The target is general stress protein CsbD from Steroidobacteraceae: MDWILVESNWAQFQGTVKARWLKLDGQQLQAIAGKRASLLGAIQEVYGISRSDAEREIRAFEARNKSYRPK

The starting binder is an antibody Fv: VH: DVQLVESGGGLVQPGGSRKLSCAASGFTLRNFFMHWVRQAPEKGLEWVAYIQSNGGRTYYADTVKGRFTISRDNPKNTLFLQMTSLRSEDTAMYYCARIEVSVSKPDSGLAVWGAGTTVTVSS VL: DIQLTQSPASLAVSLGQRVTISCRASESVSVQGVHGMQWYQQKPGQPPKLLIYAASNLASGVPARFSGSGSGTDFSLNIHPVEEDDIAMYFCQQQLKNPYTFGGGTKLEIK

Predicted complex (target, then binder):
């Protein structure tokens, strides 16, 4: 999964992120702005889980979306 | 045993104030979003507020916005609801409730509830 | 705010029958197949008990005779077979958008 591509198409891709991490609100999604590091921090903060657990969740998400293509 | 115990309810006059407490045991409060939900006598459920696990963001129902403040003391494993400018329509059983957030599953409901504490606003 | 309309408001059925309770949202509570819709049971004098989360997942300890379905704006709770222990109020709840909201409730009685 290419995070440069995700960042460039964030308006469309943020729905996929919201569906995986439903507790992220619109303001947090704006702050993430398609950046992997910002998503990692937001998940840790919002869900109250360790960095290693949040990293594991993101790696699984990346695997599920490895064929992502913007329209 | 996972348990939530509310306290601080009682009779209060209109315009008055009350601070409700919710003591958690059997789990670490800071790992969870916490909610207040109320139920007027013989009525349905109304969500009141929630607070993120670290206390960073708070959210309120429009009916209580500006009058109620949700807060938490994670070291003391305690949730609070500060209520001000109380009205007769705030008369209800107030529940604290916990939502599961720490697992790989992206969504869960309010799985743990206290028994509630009653606030009666009457002149 | 997302309004949730439950139907029916009350019903009475015989033991062993099937019950379907409907919850309709004023706007979608789903994002790409993930549903912010929960169901609760509340017996007299007790706090609510979670039955179903994310539209169709049984909460821990809930009997398999409860099931949930739906997407978008239309959701259902199904109970089959109905047992005497199921006499209660049932509420749907959305937590996709703030403020979170509950349906008005459905009272289930046994004939």
């Amino acid at each position: 999964m290419d995070w440069i591509l995700v960042e460039s198409n964030w308006a469309q891709f943020q729905g996929t992120v919201k569906a995986r991490w439903l507790k992220l609100d619109g303001q947090q999604l704006q702050a993430i702005a398609g950046k992997r590091a910002s998503l990692l921090g937001a998940i840790q903060e919002v869900y109250g889980i360790s960095r290693s657990d949040a990293e594991r969740e993101i790696r699984a998400f990346e695997a599920r979306n490895k064929s992502y293509r913007p329209k | 045993d996972v348990q939530l115990v509310e306290s601080g309810g009682g009779l209060v006059q209109p315009g008055g104030s009350r601070k409700l407490s919710c003591a958690a045991s059997g789990f670490t409060l800071r790992n969870f979003f916490m909610h207040w939900v109320r139920q007027a006598p013989e009525k349905g459920l109304e969500w009141v507020a929630y607070i993120q696990s670290n206390g960073g963001r708070t959210y309120y129902a429009d009916t209580v916005k500006g009058r109620f403040t949700i807060s938490r003391d994670n070291p003391k494993n305690t949730l609070f609801l500060q209520m001000t400018s109380l009205r007769s329509e705030d008369t209800a059983m107030y529940y604290c409730a916990r939502i599961e957030v720490s697992v790989s599953k992206p969504d869960s409901g309010l799985a743990v509830w206290g028994a509630g504490t009653t606030v009666t606003v009457s002149s | 705010d997302i309004q949730l309309t439950q139907s029916p408001a009350s019903l009475a059925v015989s033991l062993g029958q099937r019950v379907t309770i409907s919850c309709r949202a004023s706007e979608s509570v789903s994002v790409q197949g993930v549903h912010g819709m929960q169901w609760y049971q509340q017996k007299p004098g007790q706090p609510p008990k979670l039955l179903i989360y994310a539209a169709s997942n049984l909460a821990s300890g809930v009997p398999a005779r409860f099931s949930g379905s739906g997407s978008g704006t239309d959701f259902s709770l199904n109970i089959h077979p109905v047992e005497e222990d199921d006499i209660a109020m049932y509420f749907c709840q959305q937590q996709l958008k703030n403020p979170y909201t509950f349906g008005g409730g459905t009272k289930l009685e046994i004939k």

Binder residues are labelled HC (heavy chain) or LC (light chain) and numbered sequentially along each chain; all other residues belong to the target. Every structure and binding effect described here comes from computation rather than measurement.

The site spans two target loops and their neighbouring helices. At the start, the LC lies against G15, T16, K18 and A19 on one helix and L22 in the following loop. HC F33, HC I99 and HC V101 gather around K23, while CDR-H2 makes polar contacts with D25, Q27 and E45. This Fv is the first working design, and it is superseded only by a variant predicted to bind better.

## Variant 1: HC R57S

The HC R57S variant, set against the working design, is a weaker predicted binder. HC R57 forms a salt bridge with target D25, hydrogen-bonds to Q27 and rests against Q28. A short, neutral serine probably cannot replace these contacts, although the variant yields no reliable model of the complex.

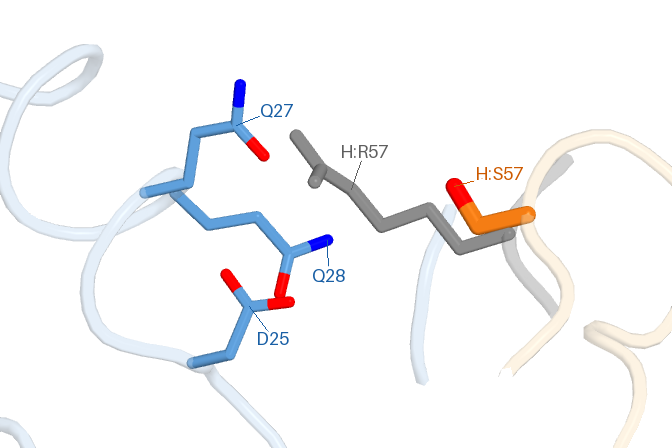
HC R57S laid onto the earlier pose near target D25, Q27 and Q28, with the old side chain gray, the new one orange and target residues blue. Dashes in these pictures mark polar contacts in a single prediction; the text goes by what most predictions agree on, which may be fewer bonds.

## Variant 2: HC I99Q

The predicted outcome of HC I99Q is a large improvement in binding. In CDR-H3, isoleucine lies against target K23, whereas glutamine only grazes it. Elsewhere, LC Y100 gains a hydrogen bond to K23, HC Y59 settles against D25, and HC R57 gains a salt bridge to E45 while losing its bond to Q27. A more polar setting may suit the charged lysine. The replacement is carried forward.

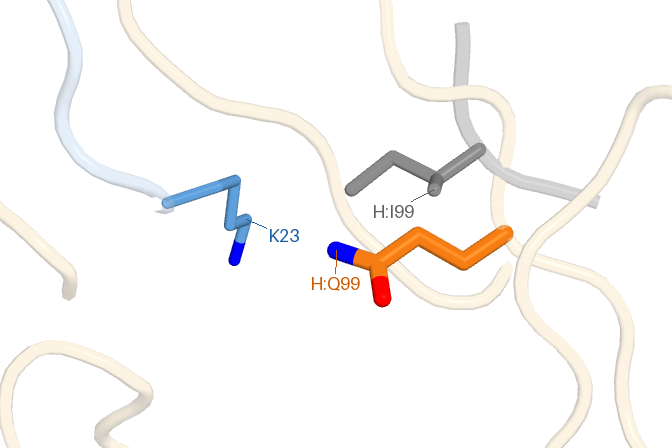
HC I99Q beside target K23.

## Variant 3: LC Q32W/N98W

LC Q32W/N98W makes for a much worse predicted binder. LC Q32 hydrogen-bonds to target T16, while LC N98 has no consistent contact. The variant cannot be placed reliably on the target, so crowding by the bulky tryptophans is only a possibility, and neither can be blamed alone.

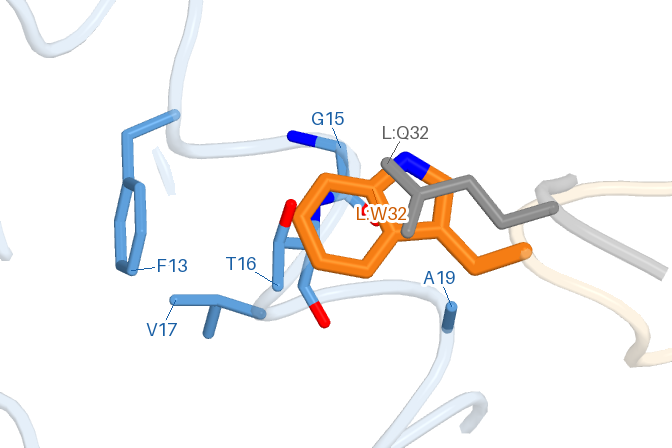
LC Q32W laid onto the earlier pose near target G15, T16 and A19.

## Variant 4: LC Q32L/Y100E

Should the binder carry LC Q32L/Y100E, its affinity is expected to fall sharply. Leucine touches target T16 and A19 but cannot make glutamine's hydrogen bond. Glutamate, despite its complementary charge, loses the tyrosine's bond to target K23 and finds no lasting partner, perhaps because it is shorter. Either loss could contribute.

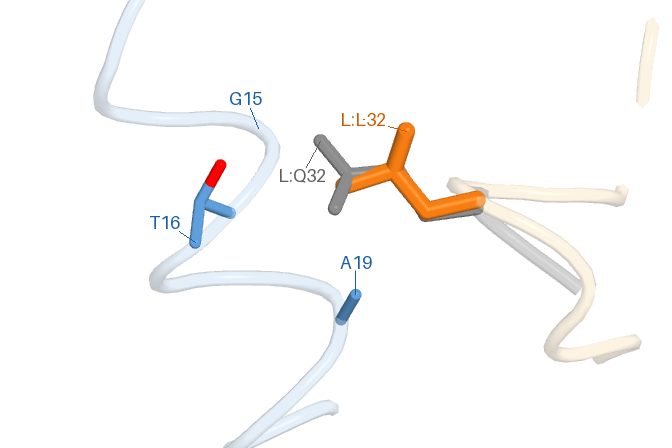
LC Q32L beside target G15, T16 and A19.

## Variant 5: HC P106Q/LC L96I

The modelled interaction of the HC P106Q/LC L96I variant loses strength against the working design. Neither residue at HC 106 holds a contact here. At LC 96, isoleucine keeps the backbone hydrogen bond to target K18 and the contact with L22, and adds packing against K18. These contacts do not explain the decline.

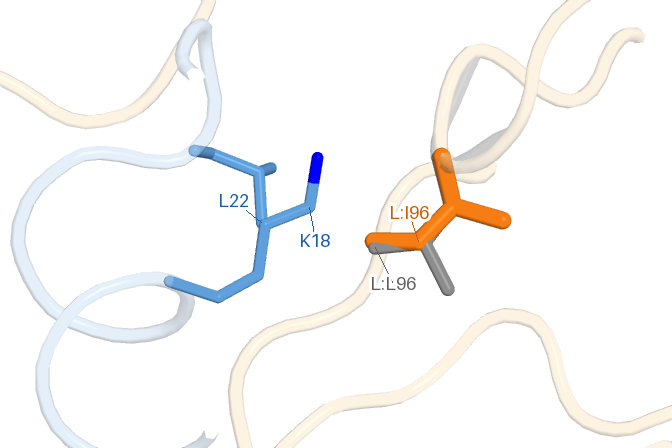
LC L96I beside target K18 and L22.

## Variant 6: HC S53R

The HC S53R variant is a stronger predicted binder than the working design. By this stage the serine has no stable contact. Arginine hydrogen-bonds to the backbone of target V46 and Y47 and lies along Y47 and G48, while HC R57 adds packing against E45. A long, positive hydrogen-bond donor plausibly suits this helix end, where backbone carbonyls tend to be exposed. The replacement is kept.

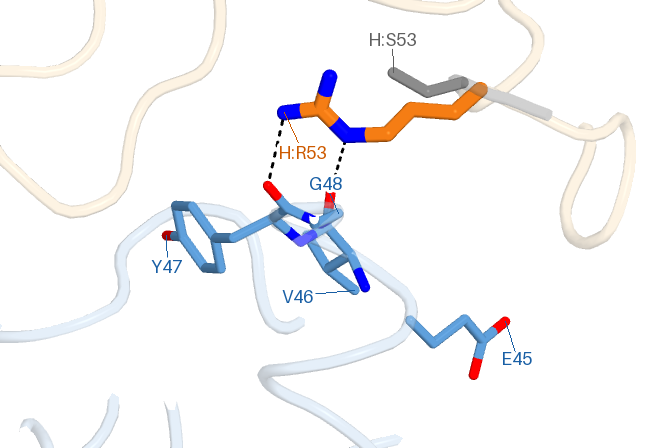
HC S53R beside target E45, V46, Y47 and G48.

## Variant 7: HC R53D/LC Q32H

The computed outcome of HC R53D/LC Q32H is a large loss of binding. The pair replaces residues that hydrogen-bond to target V46, Y47 and T16, and no dependable bound structure emerges. Aspartate cannot donate arginine's hydrogen bonds, a likely cost, but its effect cannot be separated from that of histidine.

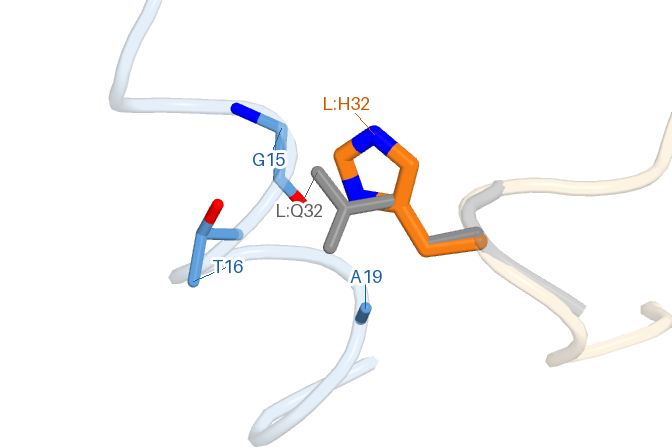
LC Q32H laid onto the earlier pose near target G15, T16 and A19.

## Variant 8: HC S102T

HC S102T makes for a much worse predicted binder. Serine brushes target Y47, and threonine brushes E57. The larger changes lie elsewhere: target K23 trades a hydrogen bond with LC Q95 for one with HC Q99, HC Y59 loses its packing against D25, and LC L96 leaves L22. The added branch may shift CDR-H3 and unsettle the wider fit.

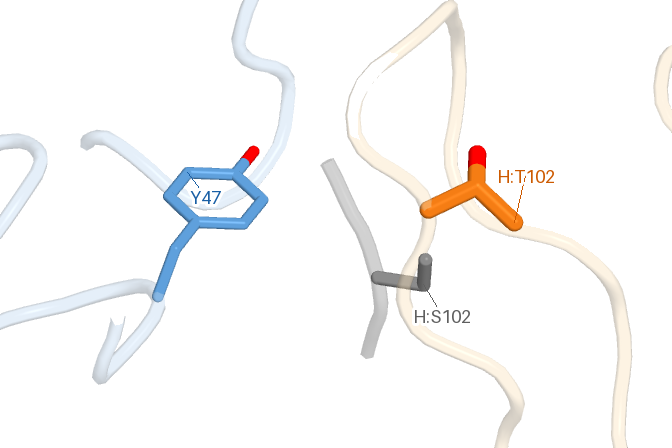
HC S102T beside target Y47.

## Variant 9: HC F33W/S102T

Should the binder carry HC F33W/S102T, its affinity is expected to rise. Tryptophan, like phenylalanine, lies against target K23 and V46, and threonine, like serine, only skims Y47. HC R57 loses packing against E45, and HC V103 against I49. Because HC S102T alone is harmful, the comparison credits HC F33W, whose broader ring may better cover the valine and the lysine's hydrocarbon stem. Both replacements enter the working design.

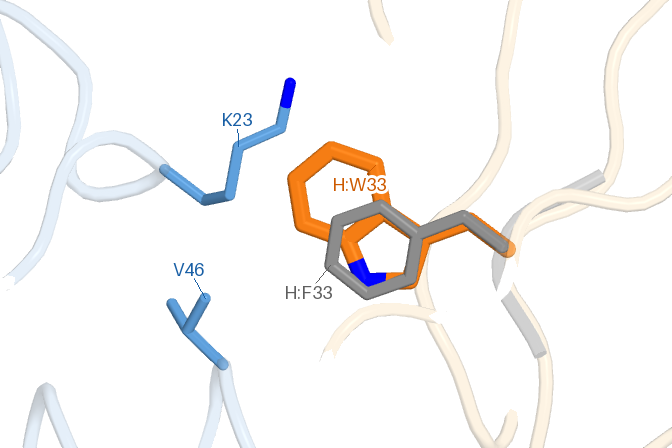
HC F33W beside target K23 and V46.

## Variant 10: HC D107G

The modelled interaction of the HC D107G variant keeps about the strength of the working design. Aspartate rests against target L22 and forms a salt bridge with K23; glycine retains only a faint contact with L22. The bridge seems dispensable, perhaps because the lysine has other polar partners. HC D107 stays.

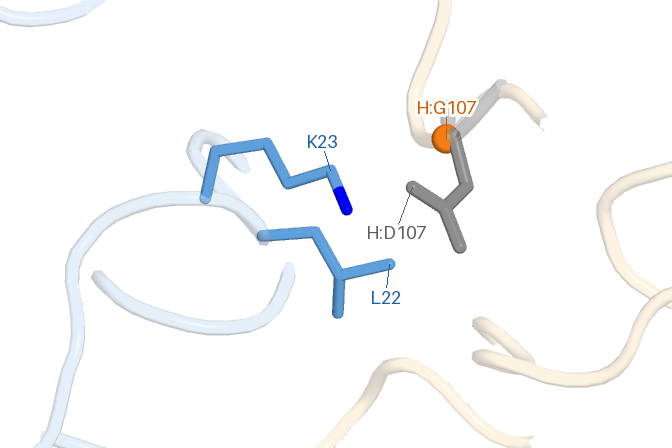
HC D107G beside target L22 and K23.

## Variant 11: HC V103N/LC L96G

The HC V103N/LC L96G variant is a far weaker predicted binder. HC V103 makes a backbone hydrogen bond to target R20 and touches Y47 and E57, whereas asparagine meets only I49. Glycine gives up the leucine's hold on target K18 and L22, scarcely reaching K18. HC R53 also loses its bond to V46, and HC R57 its bridge to E45. Removing both hydrophobic side chains appears to loosen the interface broadly.

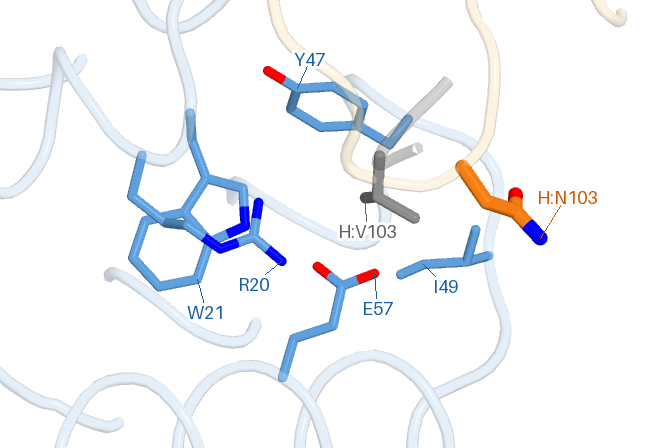
HC V103N near target R20, Y47, I49 and E57.

## Variant 12: LC L96R

The predicted outcome of LC L96R is essentially no change. Arginine keeps the backbone bond and packing with target K18, but brings like charges together, and both this position and LC V34 lose contact with L22. Its long stem may stand in adequately for leucine against K18. The replacement is not adopted.

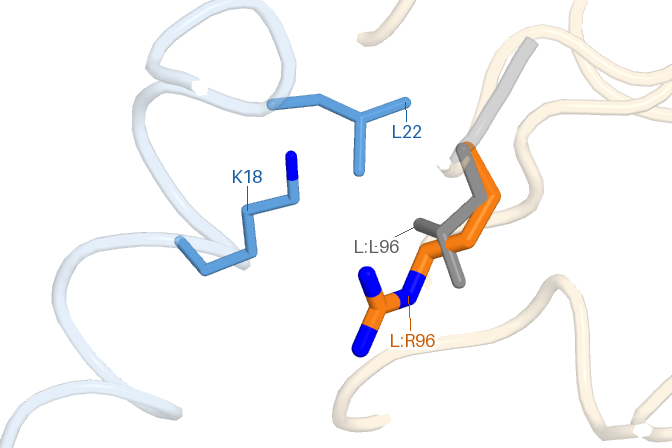
LC L96R beside target K18 and L22.

## Variant 13: HC D107Q

HC D107Q makes for a binder of about the same predicted strength. Glutamine stays against target L22 and turns the salt bridge with K23 into a hydrogen bond. Together with the glycine result, this suggests that negative charge is unnecessary here. The working design stands.

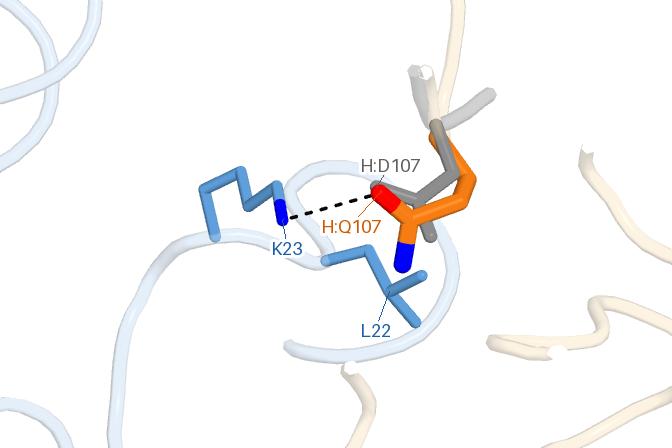
HC D107Q beside target L22 and K23.

## Variant 14: HC W33M

Should the binder carry HC W33M, its affinity is expected to fall. Methionine fails to hold the ring's contacts with target K23 and V46. HC R53 loses its bond to V46, and HC R57 switches its salt bridge from E45 to D25. A flexible chain seems a poor substitute for a broad, rigid ring.

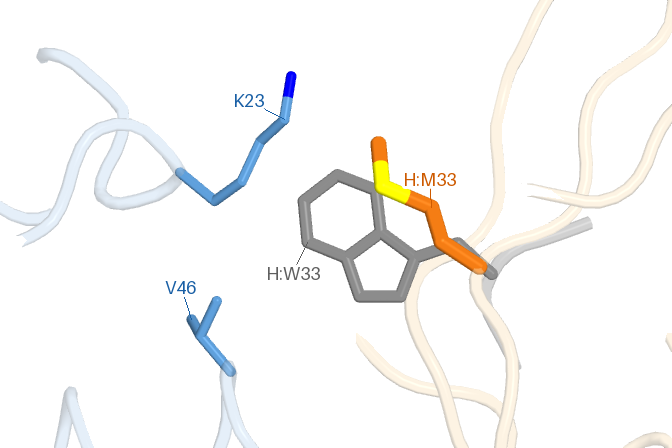
HC W33M beside target K23 and V46.

## Variant 15: LC Q32M

The modelled interaction of the LC Q32M variant roughly matches that of the working design. Methionine stays against target T16 but loses the hydrogen bond and the contact with A19. That bond therefore appears optional, and its loss alone is unlikely to explain the earlier double replacements involving this position. LC Q32 is retained.

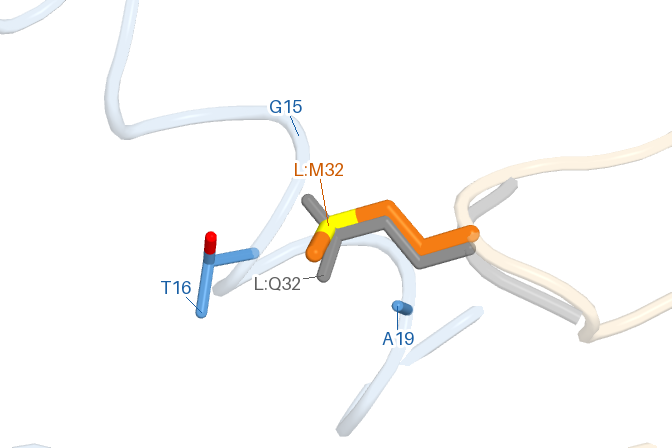
LC Q32M beside target G15, T16 and A19.

## Variant 16: LC V34T

The LC V34T variant is predicted to be a roughly equivalent binder. Threonine, similar in shape to valine, preserves contact with target A19 and L22 and adds a hydrogen bond to the A19 backbone, while LC L96 loses packing against K18. That loss, or the cost of stripping water from the hydroxyl, may offset the new bond. LC V34 stays.

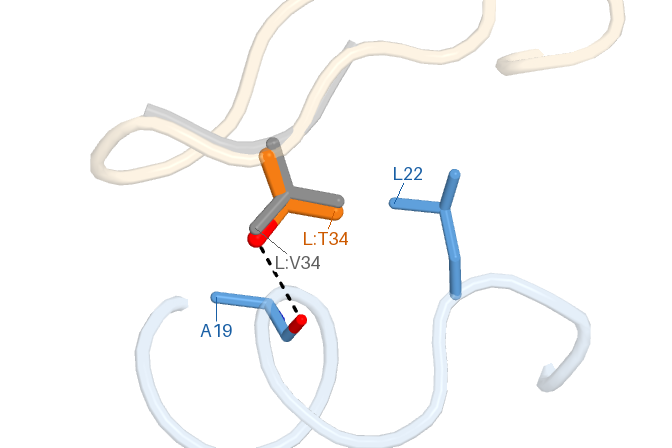
LC V34T beside target A19 and L22.

## What the target wants

The best design overall carries HC F33W/S53R/I99Q/S102T, has a confidently modelled interface, and is predicted to bind far better than the starting Fv: VH: DVQLVESGGGLVQPGGSRKLSCAASGFTLRNFWMHWVRQAPEKGLEWVAYIQRNGGRTYYADTVKGRFTISRDNPKNTLFLQMTSLRSEDTAMYYCARQEVTVSKPDSGLAVWGAGTTVTVSS VL: DIQLTQSPASLAVSLGQRVTISCRASESVSVQGVHGMQWYQQKPGQPPKLLIYAASNLASGVPARFSGSGSGTDFSLNIHPVEEDDIAMYFCQQQLKNPYTFGGGTKLEIK

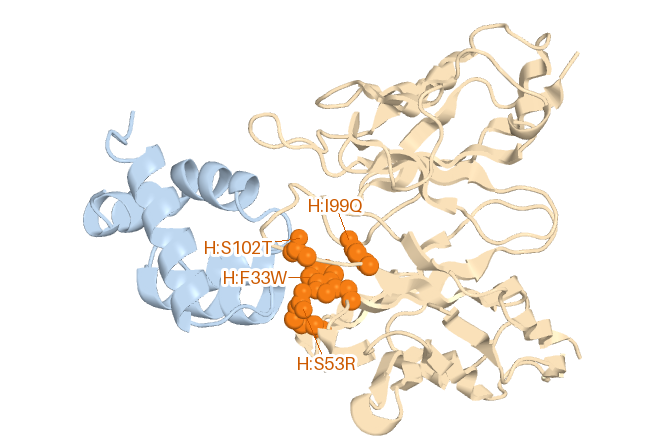
The final complex, with the target pale blue, the binder pale orange and side chains that differ from the start shown as orange spheres.

The predictions favor a binder that surrounds target K23 with both nonpolar surface and polar partners. They prefer a large aromatic residue at HC 33 and glutamine over isoleucine at HC 99, with LC Q95 and LC Y100 supplying hydrogen bonds. They also favor arginine at HC 53, reaching the backbone of target V46 and Y47, and at HC 57, pairing with E45 or D25. Hydrophobic HC V103 and a substantial side chain at LC 96 appear worth keeping, though their removal is tested only jointly.

There is more latitude at HC 107, which accepts glycine or glutamine, at LC 32, which accepts methionine, and at LC 34, which accepts threonine. The predictions argue against shortening either arginine, giving up the ring at HC 33, or introducing HC T102 without HC W33. Glutamate at LC 100 and tryptophans at LC 32 and LC 98 are also suspect, on the evidence of paired replacements.